# Minibinder design against a DUF7660 domain-containing protein

The target was a DUF7660 domain-containing protein from Enterobacterales.

Target sequence: MKDDFHPPIDLTKSPVRNKEDIVKLINFLANDVRESPNEWQNNDLPRYLEAMASWIEDMDGFYKNINRPEPNIDWAGLADILQAAKVYE

Starting binder sequence: SYREKQEKVVKIASEALEKYRNDPTLYPIFMIAVAPIRGKPPTFEEMSEEEIEENLKRLKEKYTEILEILKEKGDPRYDDAIKIIEKILSQI

A model of the two together, with the target as the first chain:
């Protein structure tokens, strides 16, 4: 008797952060690239943005590879954030 | 087979991603093992055995380098992550 049960990823658990967590993450990353740039594959703004675009194109594969449900991303909100960062002081 | 090795790597990395989901230093490190591969196919299920072998060689090189970096830091906060990376490398 073999139990082939592979519990699915718990759809009620999300690594999605609230607003405060995302602000903390972004600030952490900004400081991290300043202090440890050689540990980053993409440590300048053009490279970072290009990697982000490539990830967005391919990210479905990441979730499929780990059998995790795809997140529901508000793309319009993300677009506003990215564009605001160009001008906000 | 290479596919069996990759499946073991995916299992180990997926568990690490859950463990470090709130650790912005370590989470990206384990994303490497399961990230889609630029240049297609986008999923491991779609890859040929040859493409899987090439990816496992890439992962071995990447994780060997990361392991050196983490060990050189000498910070015990990385001890568990080091053990997990060593476990990944042992599958390759």

All structures and binding effects described here were predicted by computer, and none was measured in a laboratory.

## The binder helices facing Phe62 and Arg68 of the target

The first candidate carried Tyr27Trp, in binder helix 2, and the change was predicted to be harmful. Tyrosine had hydrogen-bonded to the target's Arg68, whereas tryptophan lay against the target's Phe62. Elsewhere, binder Leu17 lost touch with target Ile66, and binder Ala35 with target Trp55. The larger ring may have found its new contact at the expense of the surrounding fit. The starting design remained the template, the best design so far and the basis for the next change.

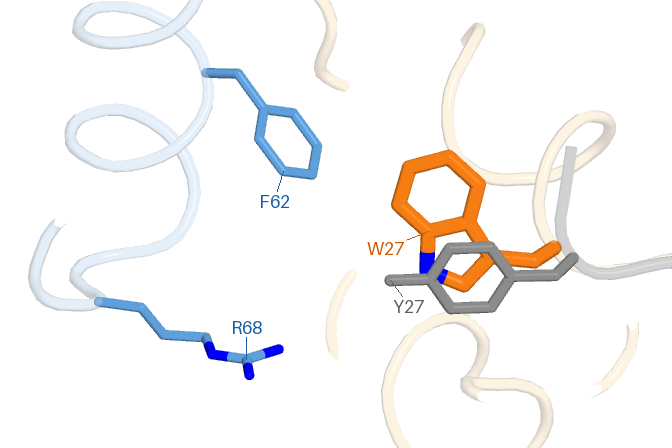
Tyr27Trp is shown with target Phe62 and Arg68, with the old side chain gray, the new one orange and target residues blue. Here and below, any dashes link polar atoms that lie close in one sampled model; a bond that most other predictions lack is treated as absent in the text.

Ser14Phe, in helix 1, was expected to reduce affinity sharply. The small serine had rested against the target's Ile66. Phenylalanine reached both Ile66 and Arg68, and binder Asn22 gained a contact with target Pro15. These added contacts did not explain the result, although a bulky ring might have been hard to accommodate in a space suited to serine.

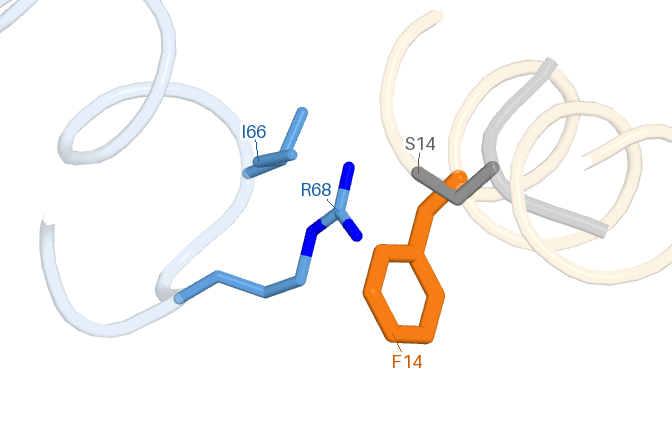
Ser14Phe is shown beside target Ile66 and Arg68.

Met31Arg, in helix 2, was predicted to be very harmful. Methionine had lain against the target's Trp55 and Phe62, where a flexible, nonpolar chain could adapt to the aromatic rings. With arginine, the binder could no longer be placed on the target with confidence. The likely cause was the cost of bringing a charged group into a hydrophobic patch without a partner to replace the water around it.

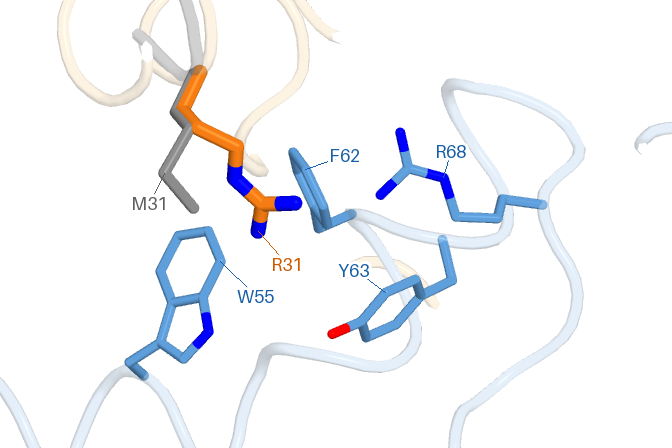
Met31Arg is overlaid on the template's pose, near target Trp55, Phe62, Tyr63 and Arg68.

For Pro36Met, in the loop after helix 2, the prediction was a large loss of affinity. Proline had fitted against the target's Trp55, Asp58 and Phe62, and the methionine candidate had no reliable bound arrangement. Since methionine is also nonpolar, hydrophobicity alone seemed insufficient here. Proline's compact ring and its restraint on the backbone probably both mattered.

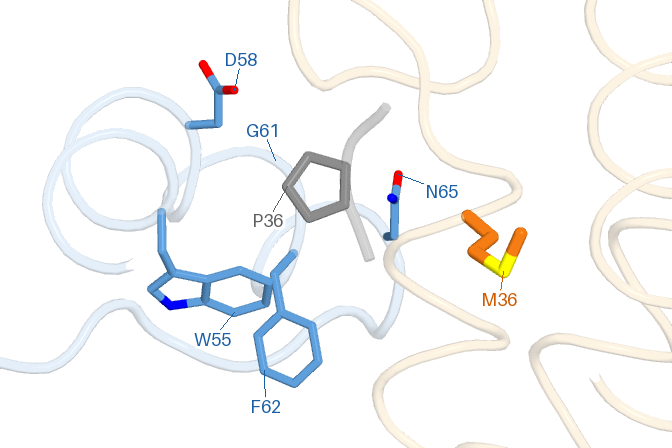
Pro36Met is overlaid on the template's pose, near target Trp55, Asp58 and Phe62.

Tyr27Ser tested a small residue in helix 2 and was predicted to be harmful. The hydrogen bond to the target's Arg68 disappeared, and serine made no lasting contact of its own. Binder Leu17 again parted from target Ile66, while binder Met31 parted from target Trp55. With both a larger and a smaller residue faring worse, tyrosine appeared to have the size and shape that supported its neighbors.

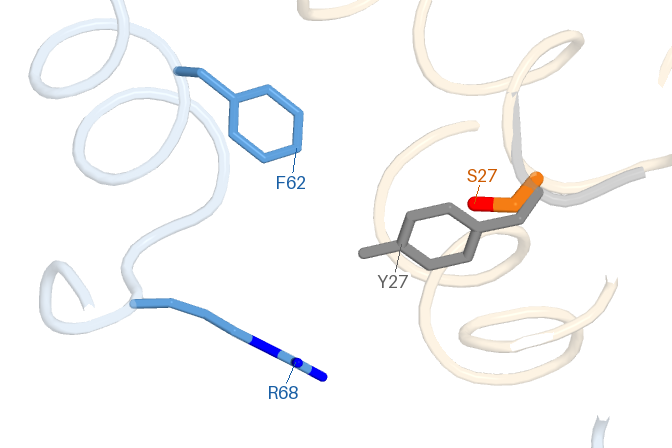
Tyr27Ser is shown with target Phe62 and Arg68.

## The loops on either side of binder helix 2

Pro24Ile, in the loop leading into helix 2, was expected to reduce affinity greatly. Isoleucine touched the same target residues as proline had, Leu25 and Phe28, but the binder shifted on the target. Proline may therefore have been holding the loop in shape as well as covering a nonpolar surface, something a branched side chain on a freer backbone could not reproduce.

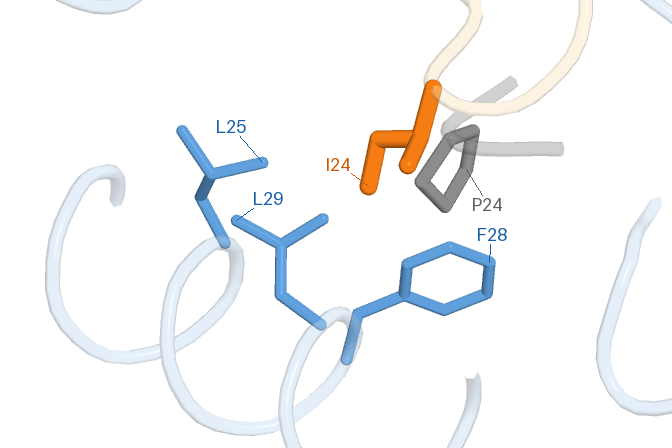
Pro24Ile is shown against target Leu25, Phe28 and Leu29.

Thr43Ile, in the long loop after helix 2, was predicted to be harmless but brought no advantage. Both residues leaned on the target's Lys64. The long stem of lysine offers a nonpolar surface to either one, so the threonine hydroxyl seemed to contribute little. The template kept threonine.

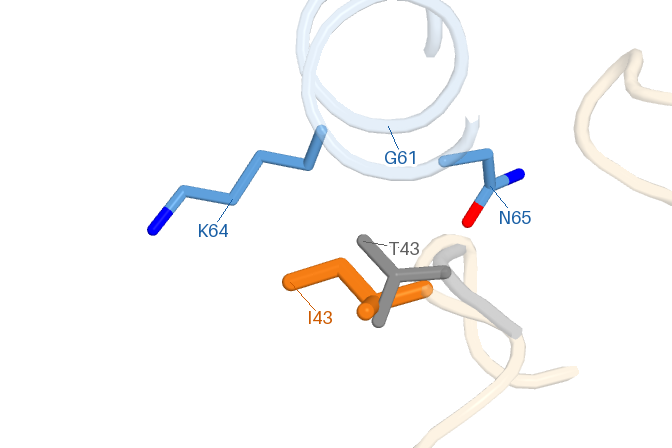
Thr43Ile is shown near target Gly61, Lys64 and Asn65.

The next candidate, Ala35Val, altered the start of that loop and was expected to reduce affinity. Alanine had touched the target's Trp55, and valine touched both Trp55 and Phe62. However, the adjacent binder Pro36 lost its own contact with Trp55. The extra bulk probably eased the proline away from the ring, giving up a well-fitted contact for a less useful one.

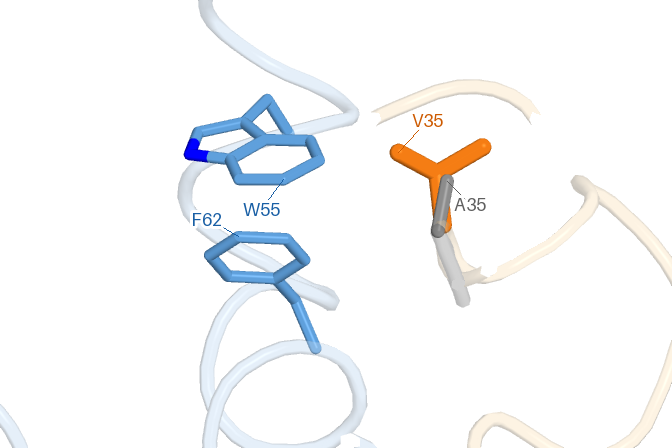
Ala35Val is shown beside target Trp55 and Phe62.

Arg21Met, in the loop after helix 1, was predicted to be harmful. Arginine had been linked to the target's Arg17 by a backbone hydrogen bond. Methionine lacked that link and instead met the target's Pro15, with the binder in a different orientation. A side chain without a polar end may have been less able to keep this loop in position.

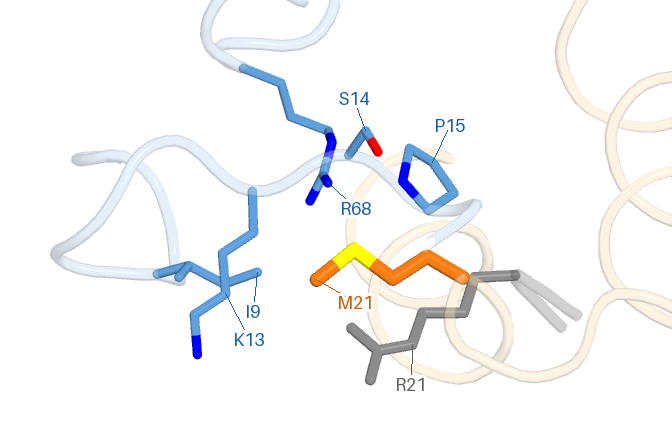
Arg21Met is shown near target Ile9, Pro15 and Arg68.

## Binder helix 3, the long loop and helix 1

Ile69His, in helix 3, was expected to leave affinity about where it was. Isoleucine had only grazed the target's Glu39, while histidine rested against it and formed a hydrogen bond. An exposed hydrogen bond competes with water, which may be why this one gave no clear benefit. The change was not carried forward.

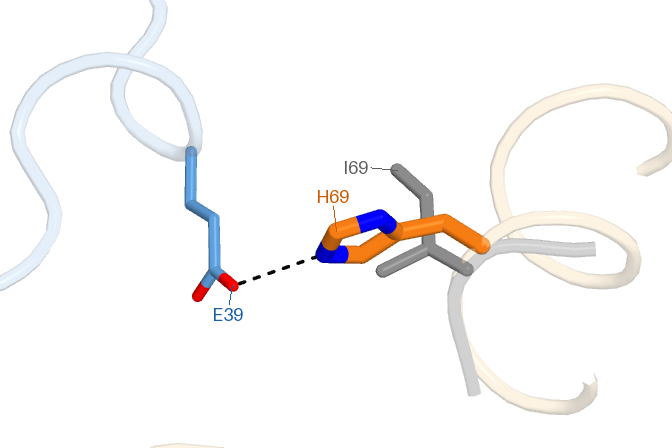
Ile69His is shown with target Glu39.

Phe44Trp, in the long loop, was predicted to be harmful. Like phenylalanine, tryptophan lay against the target's Asn65 and kept a backbone hydrogen bond to it. The contacts thus offered no explanation, though the larger ring system may have fitted the site less comfortably.

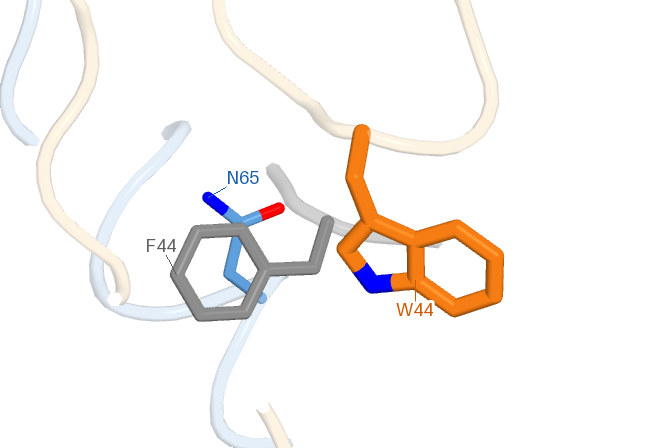
Phe44Trp is shown beside target Asn65.

Pro36Tyr placed an aromatic residue in the same loop, and affinity was expected to fall steeply. Proline's fit against the target's Trp55, Asp58 and Phe62 gave way to a complex too uncertain to interpret. Together with the methionine candidate, this suggested that the site needed a compact residue, a constrained backbone or both.

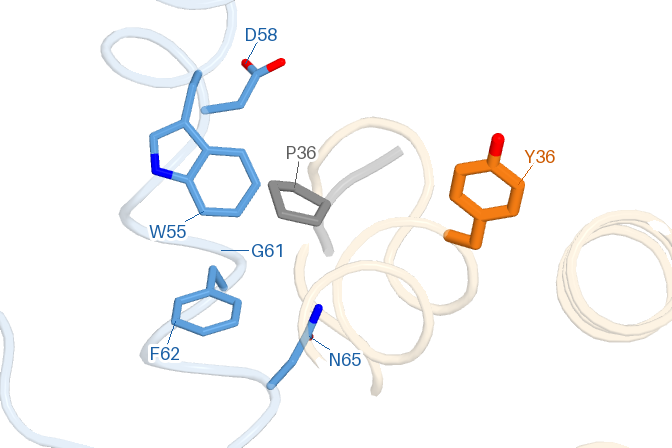
Pro36Tyr is overlaid on the template's pose, near target Trp55, Asp58 and Phe62.

Arg38Thr, a little further along the loop, was predicted to be harmful. Arginine had only brushed the target's Glu50, Ala51, Ser54 and Asp58, and the shorter threonine held no consistent contact. Binder Ser14 also lost its contact with target Ile66. A long, positive side chain may have benefited from the nearby acidic residues even without forming a salt bridge.

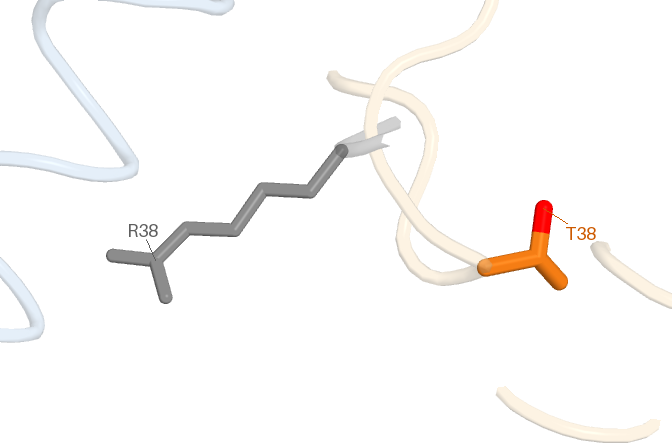
Arg38Thr is shown with the template laid onto the new pose, and no target residue is close enough to be drawn.

With Leu17Ile, in helix 1, the predicted effect was harmless, with no real gain. Leucine had touched the target's Phe62 and Ile66, whereas isoleucine kept only Phe62, and binder Tyr27 lost its hydrogen bond to target Arg68. In exchange, binder Arg38 settled against target Ala51, and binder Glu45 formed a salt bridge with target Lys64. These shifts may have balanced out. They also suggested that losing the Arg68 bond was not the whole reason for the results at binder position 27. The template stayed as it was.

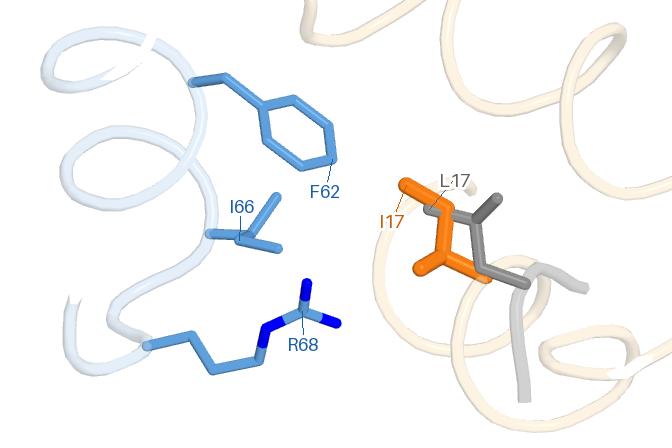
Leu17Ile is shown with target Phe62, Ile66 and Arg68.

## The surfaces around target Arg17, Asn65 and Glu39

Arg21Tyr, in the loop after helix 1, was expected to enhance affinity. Tyrosine kept the backbone hydrogen bond to the target's Arg17 and also laid its ring against Pro15 and Arg17. A flat aromatic ring suits both proline and arginine, and the change removed a positive charge from beside a positive target residue.

Further away, binder Arg38 met target Ala51, binder Thr43 met target Gly61, and binder Glu45 formed a salt bridge with target Lys64. The salt bridge between binder Glu18 and target Arg68 was lost. This candidate became the template.

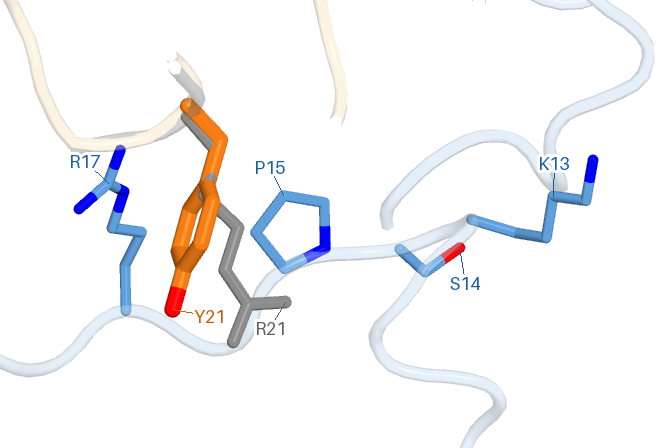
Arg21Tyr is shown with target Lys13, Ser14, Pro15 and Arg17.

Phe44Thr, made in the long loop of the new template, was predicted to be very harmful. The backbone hydrogen bond to the target's Asn65 survived, but the side chain no longer covered that residue. The hydrogen bond alone thus appeared insufficient. Given the tryptophan result as well, the site seemed to favor a ring of about phenylalanine's size.

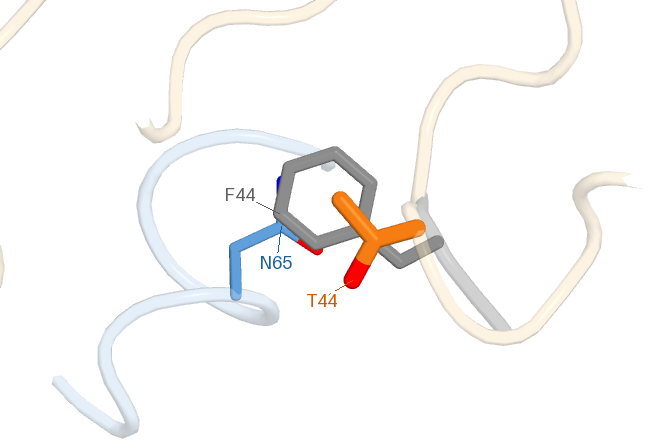
Phe44Thr is shown beside target Asn65.

Ile69Arg, in helix 3, was predicted to be helpful. Where isoleucine had scarcely reached the target's Glu39, arginine lay along it and formed a salt bridge. Histidine, which is shorter and mostly uncharged, had made no difference on the earlier template, so reach and a full positive charge were the likely advantages. At a distant part of the interface, binder Glu18 also came against target Ile9 and formed a hydrogen bond between their backbones, which may have contributed. The template now carried both Arg21Tyr and Ile69Arg.

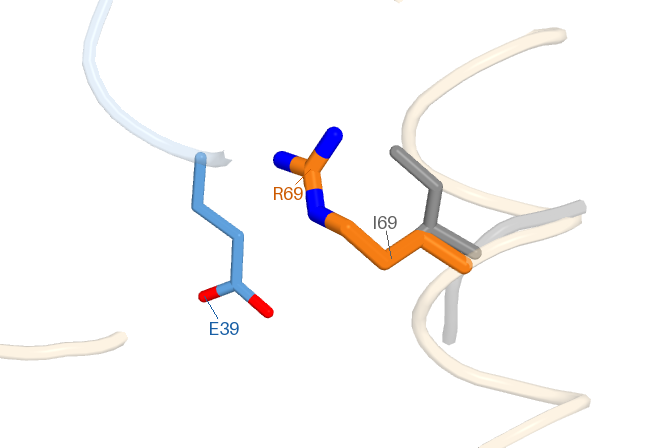
Ile69Arg is shown with target Glu39.

Thr43Ala, in the long loop, was expected to have little effect on affinity. Threonine had touched the target's Gly61 and Lys64, and alanine retained only Lys64. Meanwhile, binder Pro42 gained a contact with target Asp58, and binder Glu46 formed a salt bridge with Lys64. As with isoleucine earlier, the position seemed tolerant, perhaps because neighboring residues could compensate. Threonine was retained.

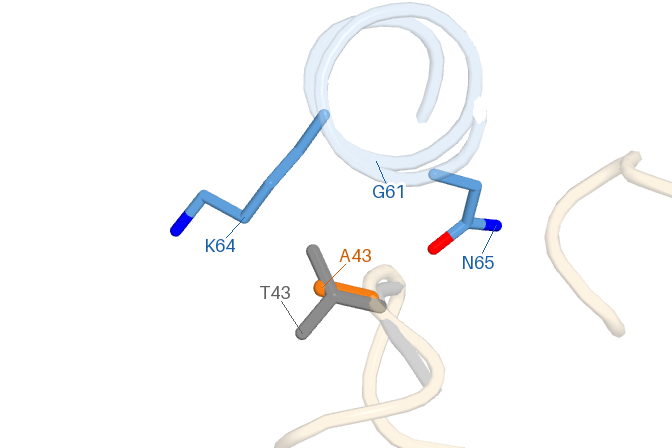
Thr43Ala is shown near target Gly61, Lys64 and Asn65.

Tyr21Phe removed only a hydroxyl group from the loop after helix 1, and it was predicted to be very harmful. In the current template, tyrosine had nestled among the target's Ile9, Leu11, Pro15 and Arg17, bonding to Arg17 through both backbone and side-chain hydrogen bonds. Phenylalanine instead met the target's Arg68 as the binder moved.

Binder Glu18 lost its backbone bond and contact with target Ile9, although it also escaped the like charge of target Asp10. New contacts from binder Ile37 to target Phe62 and from binder Arg38 to target Asn65 did not make up the loss. The hydroxyl probably anchored the ring. This was consistent with the other residues tried here: polar-tipped arginine and tyrosine held the pose, while methionine and phenylalanine did not.

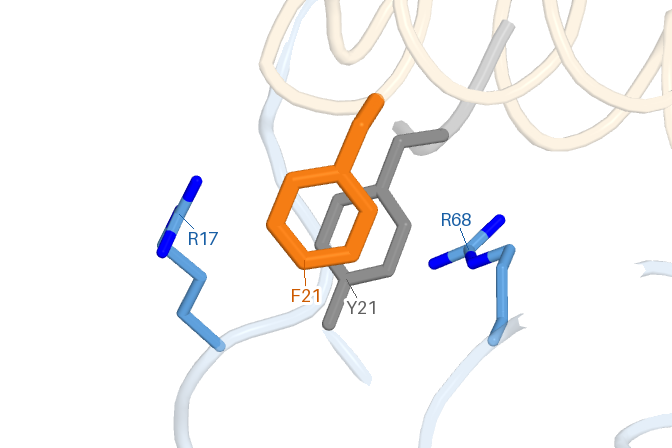
Tyr21Phe is shown with the template laid onto the new pose, near target Arg17 and Arg68.

## The complete interface

The best design overall combined Arg21Tyr and Ile69Arg. It was expected to have much higher affinity than the starting design, and its interface was predicted with confidence.

Final binder sequence: SYREKQEKVVKIASEALEKYYNDPTLYPIFMIAVAPIRGKPPTFEEMSEEEIEENLKRLKEKYTEILERLKEKGDPRYDDAIKIIEKILSQI

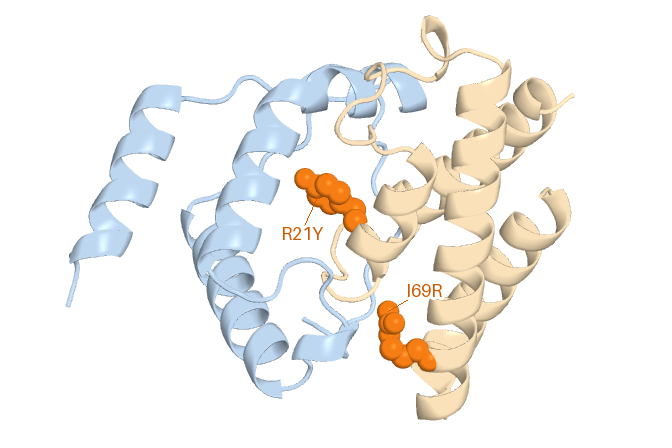
The whole final complex is shown with the target pale blue, the binder pale orange and the side chains that differ from the start as orange spheres.

## What the predictions favored for this target

The predictions favored a close, nonpolar fit over the target's Trp55, Phe62 and Ile66, supplied by binder Leu17, Met31, Val34, Ala35 and Pro36. Methionine suited position 31, a small residue position 35, and proline position 36. Binder Pro24 was preferred against target Leu25 and Phe28, and binder Phe44 against target Asn65. Tyr27 and Arg38 of the binder were also worth keeping, although their direct contacts did not fully account for their value.

The predicted gains came from outside that hydrophobic patch. Binder position 21 favored tyrosine, with a ring for the target's Pro15 and Arg17 and a hydroxyl for hydrogen bonding. Position 69 favored a long, positive side chain, which joined binder Lys73 in pairing with target Glu39. Position 43 accepted threonine, isoleucine or alanine, and position 17 accepted leucine or isoleucine.

The predictions argued against placing a charge at binder position 31, replacing Pro24 or Pro36, adding bulk at positions 14 or 35, resizing Tyr27 or Phe44, and removing the hydroxyl of Tyr21. An extra contact was not enough to improve a candidate, particularly when it disturbed the fit around the target's Trp55.